# Side-chain swaps in a minibinder against an Erwinia PIR superfamily protein

Target, a PIR superfamily protein from Erwinia (possibly a single domain of it): MQNDDSKRCLNISPVKEVSACLHSSEMEKKREYNNAYTAFIKNINLNKKDFINYDDVINGISKAKEFYDGYIRNECFAFASQLIKDSPAYQGIYSQCMINFYRQRIDFYKTYDFE

Starting binder, 94 residues: SDSIADIEDDIKRMSPEDSNALAFYLILAINNADDPDDAVDIIKKAAKQLKKESPDPVARRAYQRLIDVPRTESDPATILQFIRFIQQFLAEQR

Structure prediction before any mutation:
């Protein structure tokens, strides 16, 4: 349902321009993802006294982000590798894959409730 | 005939550049379409552009056949056949 971030690029031609559009959308979504993470951390910090194990919560969330970043880079690399390496199509599929993973994690950060 | 099998034959014989570009759009259609009819629309639009850009006569014929595939929202068998064609093509690209 929420795939407008990459679907709008399909109205562009040729493949190289579609791919460039997907890359731009990936960079924008990456920025939104990092902002969602920062806002998630800020909300935890505003409610610091409500956490018995605040340090463990923050450390776990920070480590989870590092692992998620590594996981999605490798998953999307493998997925894009169905195509000719380093082609515009390869690069575009990598970007579209990354957009989807960023969107999923943004949704997690915006909806997760520690209560 | 001008069946899905004819399209598959052309796809198998087209240039690597055309095969790669078509695979790109098939993957994007599957990942971004709201429903099967939308996926078909995305693929037909892509085929029109690919035909304009390709010097390969085998690829251009495949693209024209994709453009000409009939689409009816009330005919689930035709929609399913087209989706299975897309899935099979992607599997063969791997």
């Amino acid at each position: 349902m929420q795939n407008d971030d990459s679907k709008r690029c399909l109205n562009i031609s040729p493949v190289k321009e579609v791919s460039a559009c997907l890359h731009s959308s990936e960079m924008e979504k990456k920025r939104e993802y990092n902002n969602a993470y920062t806002a998630f951390i800020k909300n935890i910090n505003l409610n610091k006294k409500d956490f018995i194990n605040y340090d463990d919560v923050i450390n776990g969330i920070s480590k989870a982000k590092e692992f998620y970043d590594g996981y999605i880079r490798n998953e999307c690399f493998a997925f894009a590798s169905q195509l000719i390496k380093d082609s515009p199509a390869y690069q575009g599929i990598y970007s579209q894959c990354m957009i989807n993973f960023y969107r999923q994690r943004i949704d997690f950060y915006k909806t997760y409730d520690f209560e | 005939s001008d069946s899905i099998a004819d399209i598959e034959d052309d796809i198998k014989r087209m240039s690597p550049e055309d095969s790669n570009a078509l695979a790109f759009y098939l993957i994007l259609a599957i990942n971004n379409a709201d429903d099967p009819d939308d996926a078909v629309d995305i693929i037909k639009k892509a085929a029109k552009q690919l035909k304009k850009e390709s010097p390969d006569p085998v690829a251009r014929r495949a693209y024209q056949r994709l453009i000409d595939v009939p689409r009816t929202e009330s005919d689930p068998a035709t929609i399913l056949q087209f989706i299975r064609f897309i899935q099979q093509f992607l599997a063969e690209q791997r």

The site is mostly helical. Target residues L10, V15, V18, L22, F79, A89, G92 and I93 form a nonpolar surface, bordered by polar residues such as N3, S6, K7, N11 and Q96. The binder lays helix 2 across it, with further contacts from helix 3 and the loop between them.

All structures and binding effects here are computed rather than measured, and may be mistaken. Each mutant is compared with the template, the best design up to that point.

## 1. Positions 20 and 28

Swapping N to W at position 20 and L to I at position 28 gives a far poorer predicted binder. In the template, N20 hydrogen-bonds to target S87 and the backbone of I84, while L28 rests against target L10, L22, I93 and Q96. The mutant cannot be placed reliably on the target. Lost hydrogen bonds, tryptophan's bulk or the altered shape at 28 could each be responsible.

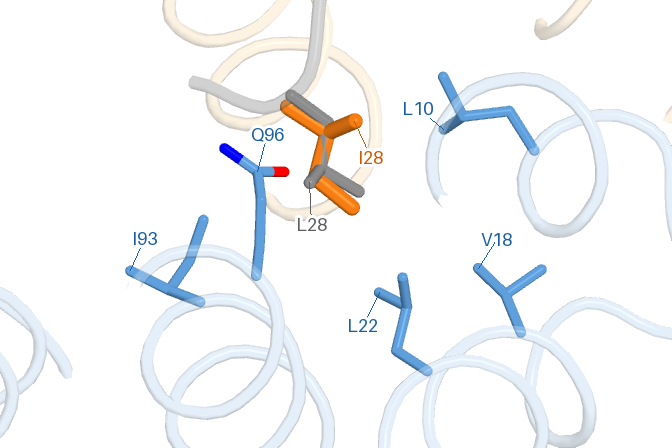
The L to I swap at position 28 near target L10, V18, L22, I93 and Q96, with the old side chain gray, the new one orange and target residues blue. Each close-up shows one of several predicted models, with close polar atoms joined by dashes; some don't hold up in repeat predictions, and the text doesn't count them.

## 2. Position 32

With N to Q at position 32, predicted binding is essentially unchanged. N32, in helix 2, hydrogen-bonds to target S6 and, through its backbone, to N3, and touches K7 and L10. The longer glutamine bonds to the K7 backbone instead and lies against S6 and L10. One polar arrangement appears as good as the other, and the template stays.

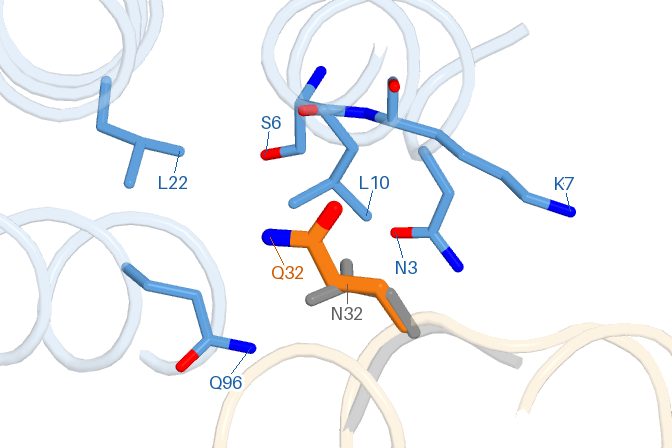
N to Q at position 32, among target N3, S6, K7, L10, L22 and Q96.

## 3. Positions 24 and 27

The mutant with F to Y at position 24 and I to V at position 27 comes out far behind in the prediction. Both sit in helix 2, where F24 nestles among target V15, V18, L22, A89, G92 and I93, and I27 meets F79 and I93. No dependable bound structure emerges. Tyrosine may force a hydroxyl into a nonpolar pocket and valine may fall short of its partners, but the effects cannot be separated.

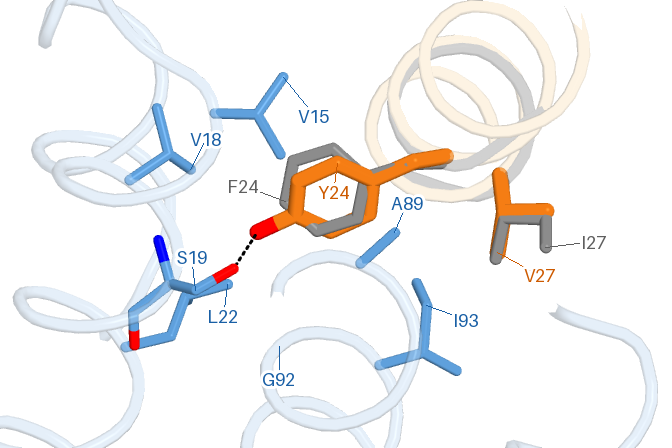
F to Y at position 24 and I to V at position 27, with target V15, V18, S19, L22, A89, G92 and I93.

## 4. Positions 20 and 27

Combining N to F at position 20 with I to S at position 27 is expected to hurt severely. Phenylalanine cannot reproduce the side-chain hydrogen bonding of N20 at the target's I84 and S87, and serine is small and polar where I27 covers F79 and I93. The binding pose becomes uncertain, and either swap could be the cause.

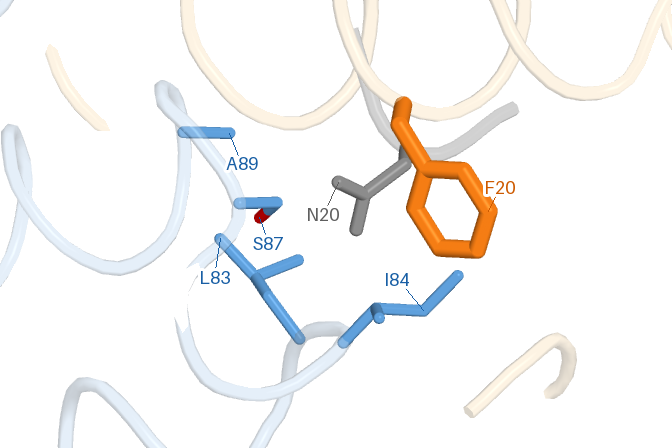
N to F at position 20, beside target L83, I84, S87 and A89.

## 5. Positions 33 and 38

A to G at position 33, together with D to Y at position 38, yields what is expected to be a weaker binder. Loop residue A33 only grazes target N3, and glycine makes no lasting contact. In helix 3, D38 forms a salt bridge with target K7, whereas tyrosine just brushes K7 and L10.

Binder I27 gains target L83, but L28 loses L22, and N32 and D34 both lose K7. The loss of charge pairing is a plausible cause, although glycine may also loosen the loop.

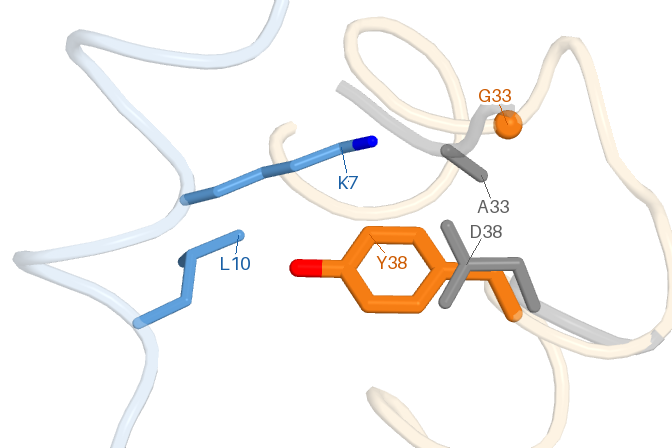
D to Y at position 38 and A to G at position 33, with target K7 and L10.

## 6. Position 33

Swapping A to E at position 33 leaves the prediction about level. The glutamate finds no steady partner in place of alanine's faint contact with target N3. Binder N31 loses its hydrogen bond to target Q96, and D34 its salt bridge to K7, which suggests that neither is essential. The swap is not kept.

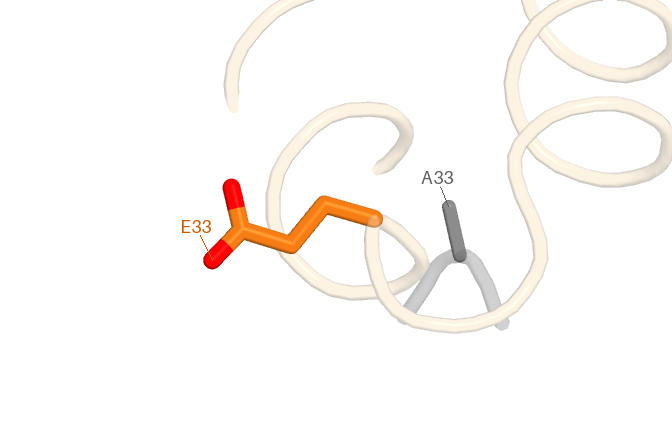
A to E at position 33, with the old binder laid onto the new pose and no target residue close enough to draw.

## 7. Position 8

E to I at position 8 is expected neither to help nor to hurt. This helix 1 position has no steady contact with the target before or after, so the added nonpolar surface presumably has nothing to engage. The template stands.

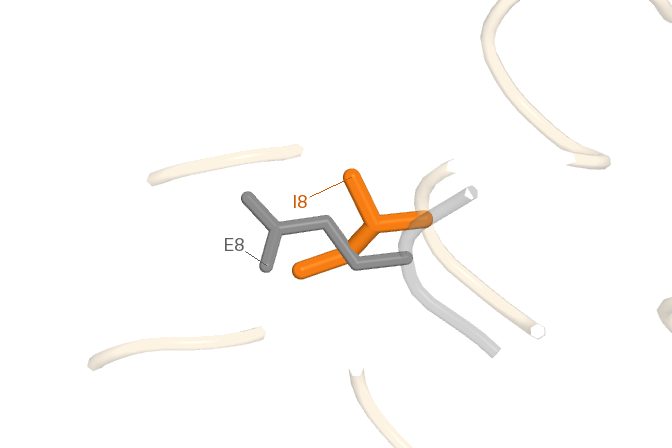
E to I at position 8, with no target residue near enough to show.

## 8. Position 28

The swap of L to V at position 28 makes a poorer predicted binder. Leucine spans target L10, L22, I93 and Q96, but valine reaches only L10, and binder N32 also loses touch with target K7. Being nonpolar is apparently not enough here, as the side chain must also extend well out from helix 2.

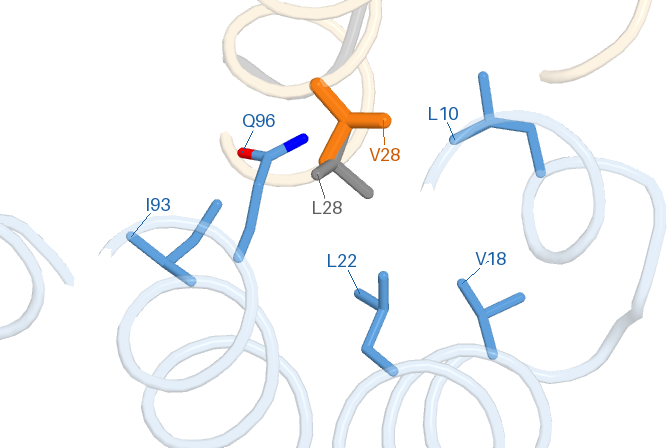
L to V at position 28, facing target L10, V18, L22, I93 and Q96.

## 9. Position 28

On its own, L to I at position 28 comes out behind in the prediction. Isoleucine keeps target L10 and I93 but gives up L22 and Q96, and binder Y25 loses target V18. Like valine, isoleucine branches next to the backbone, so leucine's more distant branch probably fits this surface better. The setback is milder than in mutant 1, implying that tryptophan at 20 contributed there.

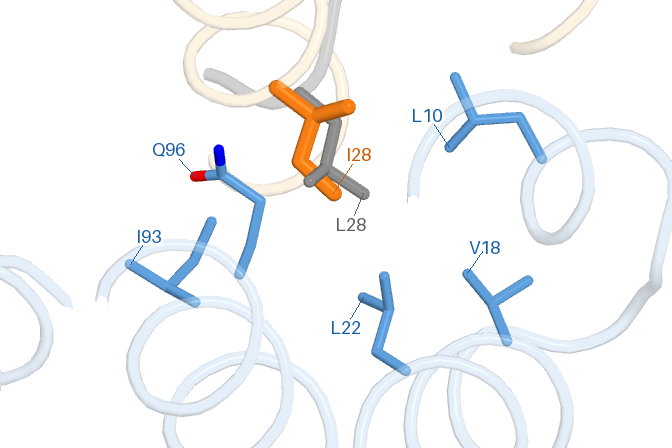
L to I at position 28, facing target L10, V18, L22, I93 and Q96.

## 10. Position 32

With N to V at position 32, the mutant is expected to be a stronger binder. Valine gives up the hydrogen bonds to target N3 and S6 and the contact with L10, settling against K7 and Q96. Nearby, binder Y25 trades target V18 for L10, I27 gains L83, and N31 gains F79.

A compact nonpolar group may let helix 2 seat more closely than asparagine or glutamine does. This mutant becomes the template.

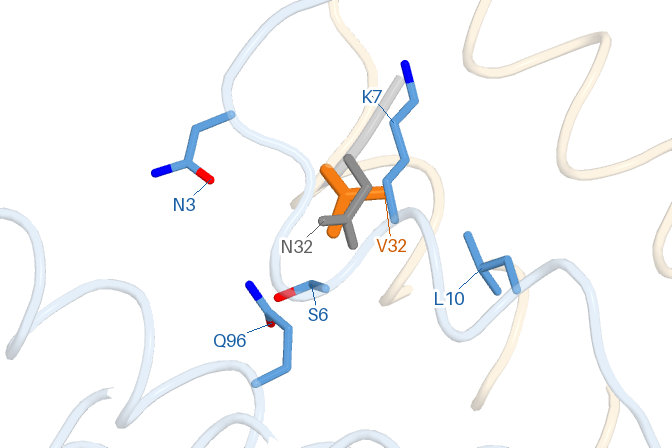
N to V at position 32, among target N3, S6, K7, L10 and Q96.

## 11. Position 31

A further swap, N to M at position 31, is expected to help. In the template, this helix 2 asparagine touches target F79 and hydrogen-bonds to Q96. Methionine loses that bond but still meets both residues, extends to I93 and C97, and makes a backbone hydrogen bond to N3. Binder L28 lets go of I93.

The long, flexible side chain probably fills a largely nonpolar recess better than an amide can. M31 joins V32 in the template.

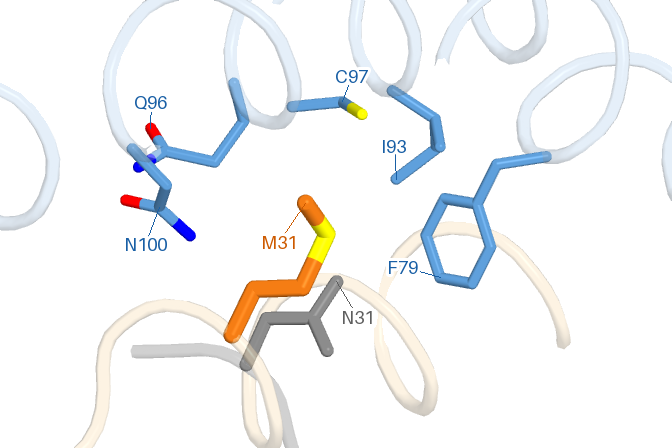
N to M at position 31, with target F79, I93, Q96, C97 and N100.

## 12. Position 19

Predicted binding holds steady after S to V at position 19. Although the position belongs to helix 2, neither side chain stays in contact with the target, which likely explains the indifference. Serine is retained.

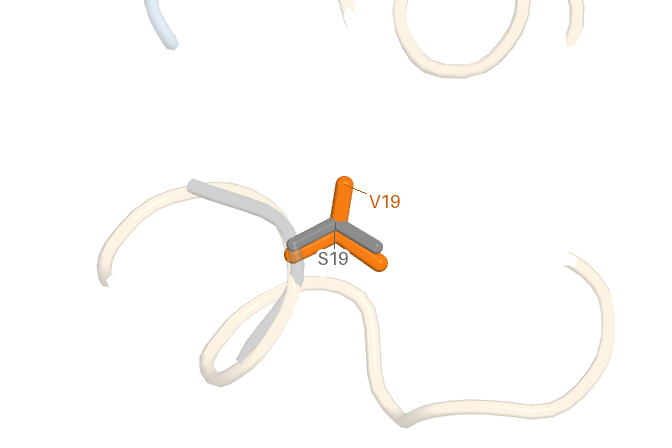
S to V at position 19, with no target residue close enough to appear.

## 13. Position 24

F to D at position 24 produces a much poorer predicted binder. The ring that fills the pocket of target V15, V18, L22, A89, G92 and I93 gives way to a short, charged group, and no trustworthy pose is found. Aspartate would leave much of the pocket empty and be costly to remove from water.

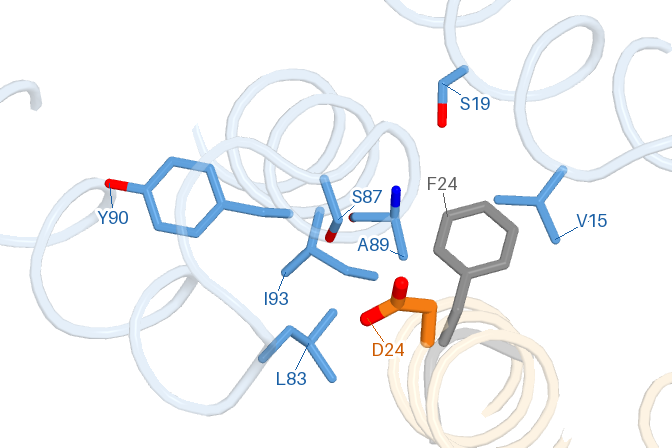
F to D at position 24, with the mutant laid onto the earlier design's pose near target V15, S19, L83, S87, A89, Y90 and I93.

## 14. Position 24

The mutant carrying F to H at position 24 falls far behind in the prediction. Histidine retains target V18, A89 and I93 but misses V15, L22 and G92. Binder L28 regains I93, while I42 shifts from target L10 to K7 and Q49 detaches from S13. A smaller, more polar ring seems insufficient, consistent with a pocket that prefers phenylalanine's size and nonpolar character.

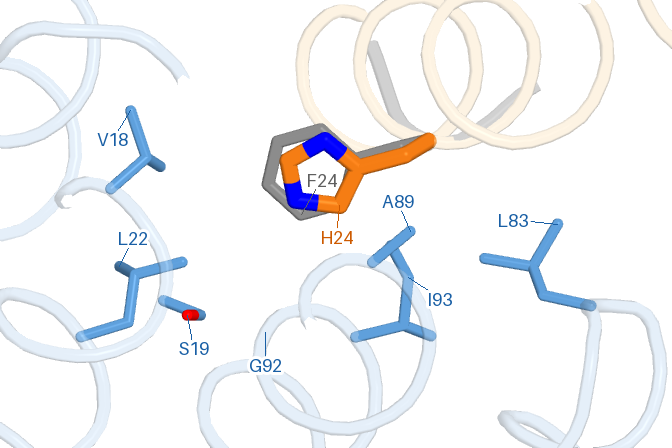
F to H at position 24, among target V18, S19, L22, L83, A89, G92 and I93.

## 15. Positions 69 and 87

V to L at position 69, paired with Q to R at position 87, comes out ahead in the prediction. Position 69 lies in a loop and has no steady target contact in either form. In helix 5, R87 touches and hydrogen-bonds to target Q82, just as Q87 does. The contacts do not explain the gain, and neither swap can be credited alone. Both enter the template.

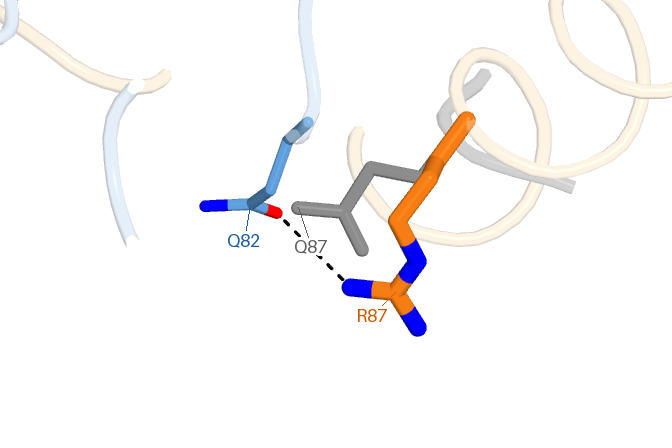
Q to R at position 87, next to target Q82.

## 16. Positions 49 and 90

Swapping Q to R at position 49 and L to F at position 90 is expected to hurt. In helix 3, Q49 only skims target S13, while arginine hydrogen-bonds to the L10 backbone. In helix 5, leucine and phenylalanine both rest on target I84. These contacts offer no clear reason for the decline or for blaming one swap, and the template is unchanged.

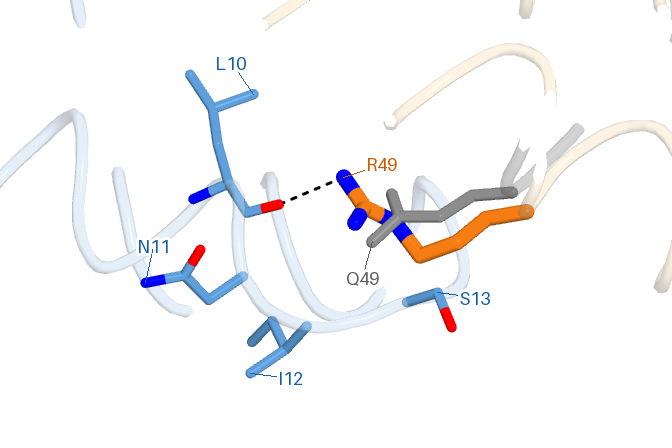
Q to R at position 49, near target L10, N11, I12 and S13.

## The resulting design

The best design is mutant 15, which carries M31, V32, L69 and R87. It is a far better predicted binder than the start, and its interface is modelled with confidence.

Final binder: SDSIADIEDDIKRMSPEDSNALAFYLILAIMVADDPDDAVDIIKKAAKQLKKESPDPVARRAYQRLIDLPRTESDPATILQFIRFIRQFLAEQR

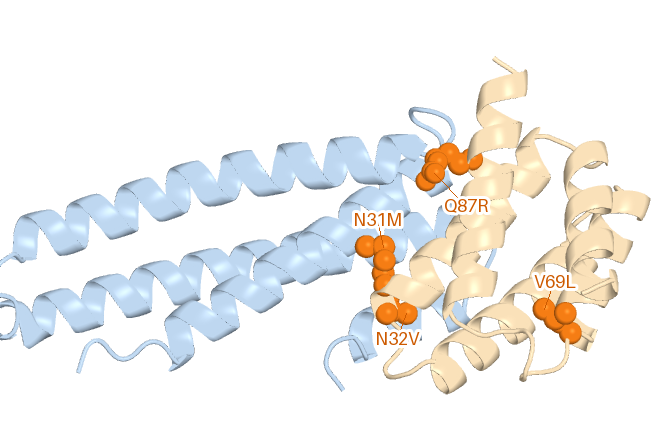
The whole final complex, with the target pale blue, the binder pale orange and side chains that differ from the start as orange spheres.

## What this target wants from a binder

The predictions favor a well-fitted nonpolar face on binder helix 2. They call for phenylalanine at 24, in the pocket between target V18, L22 and I93, and leucine at 28, reaching target L10, L22 and Q96. Methionine at 31, against target F79, I93 and C97, and valine at 32, against K7 and Q96, each outperform asparagine despite giving up side-chain hydrogen bonds.

Binder N20 at target I84 and S87, I27 at F79, L83 and I93, and D38 at K7 look worth keeping, though each is changed only alongside another swap. Helix 5 adds R87 at target Q82 and L90 at I84, with the benefit of R87 known only in company with L69.

The predictions disfavor polar or charged residues at 24 and side chains that branch next to the backbone at 28. They also caution against large aromatics at 20, smaller residues at 27, and the pairings of G33 with Y38 and R49 with F90. The single swaps tried at 8, 19 and 33, which have little or no target contact, bring no predicted gain.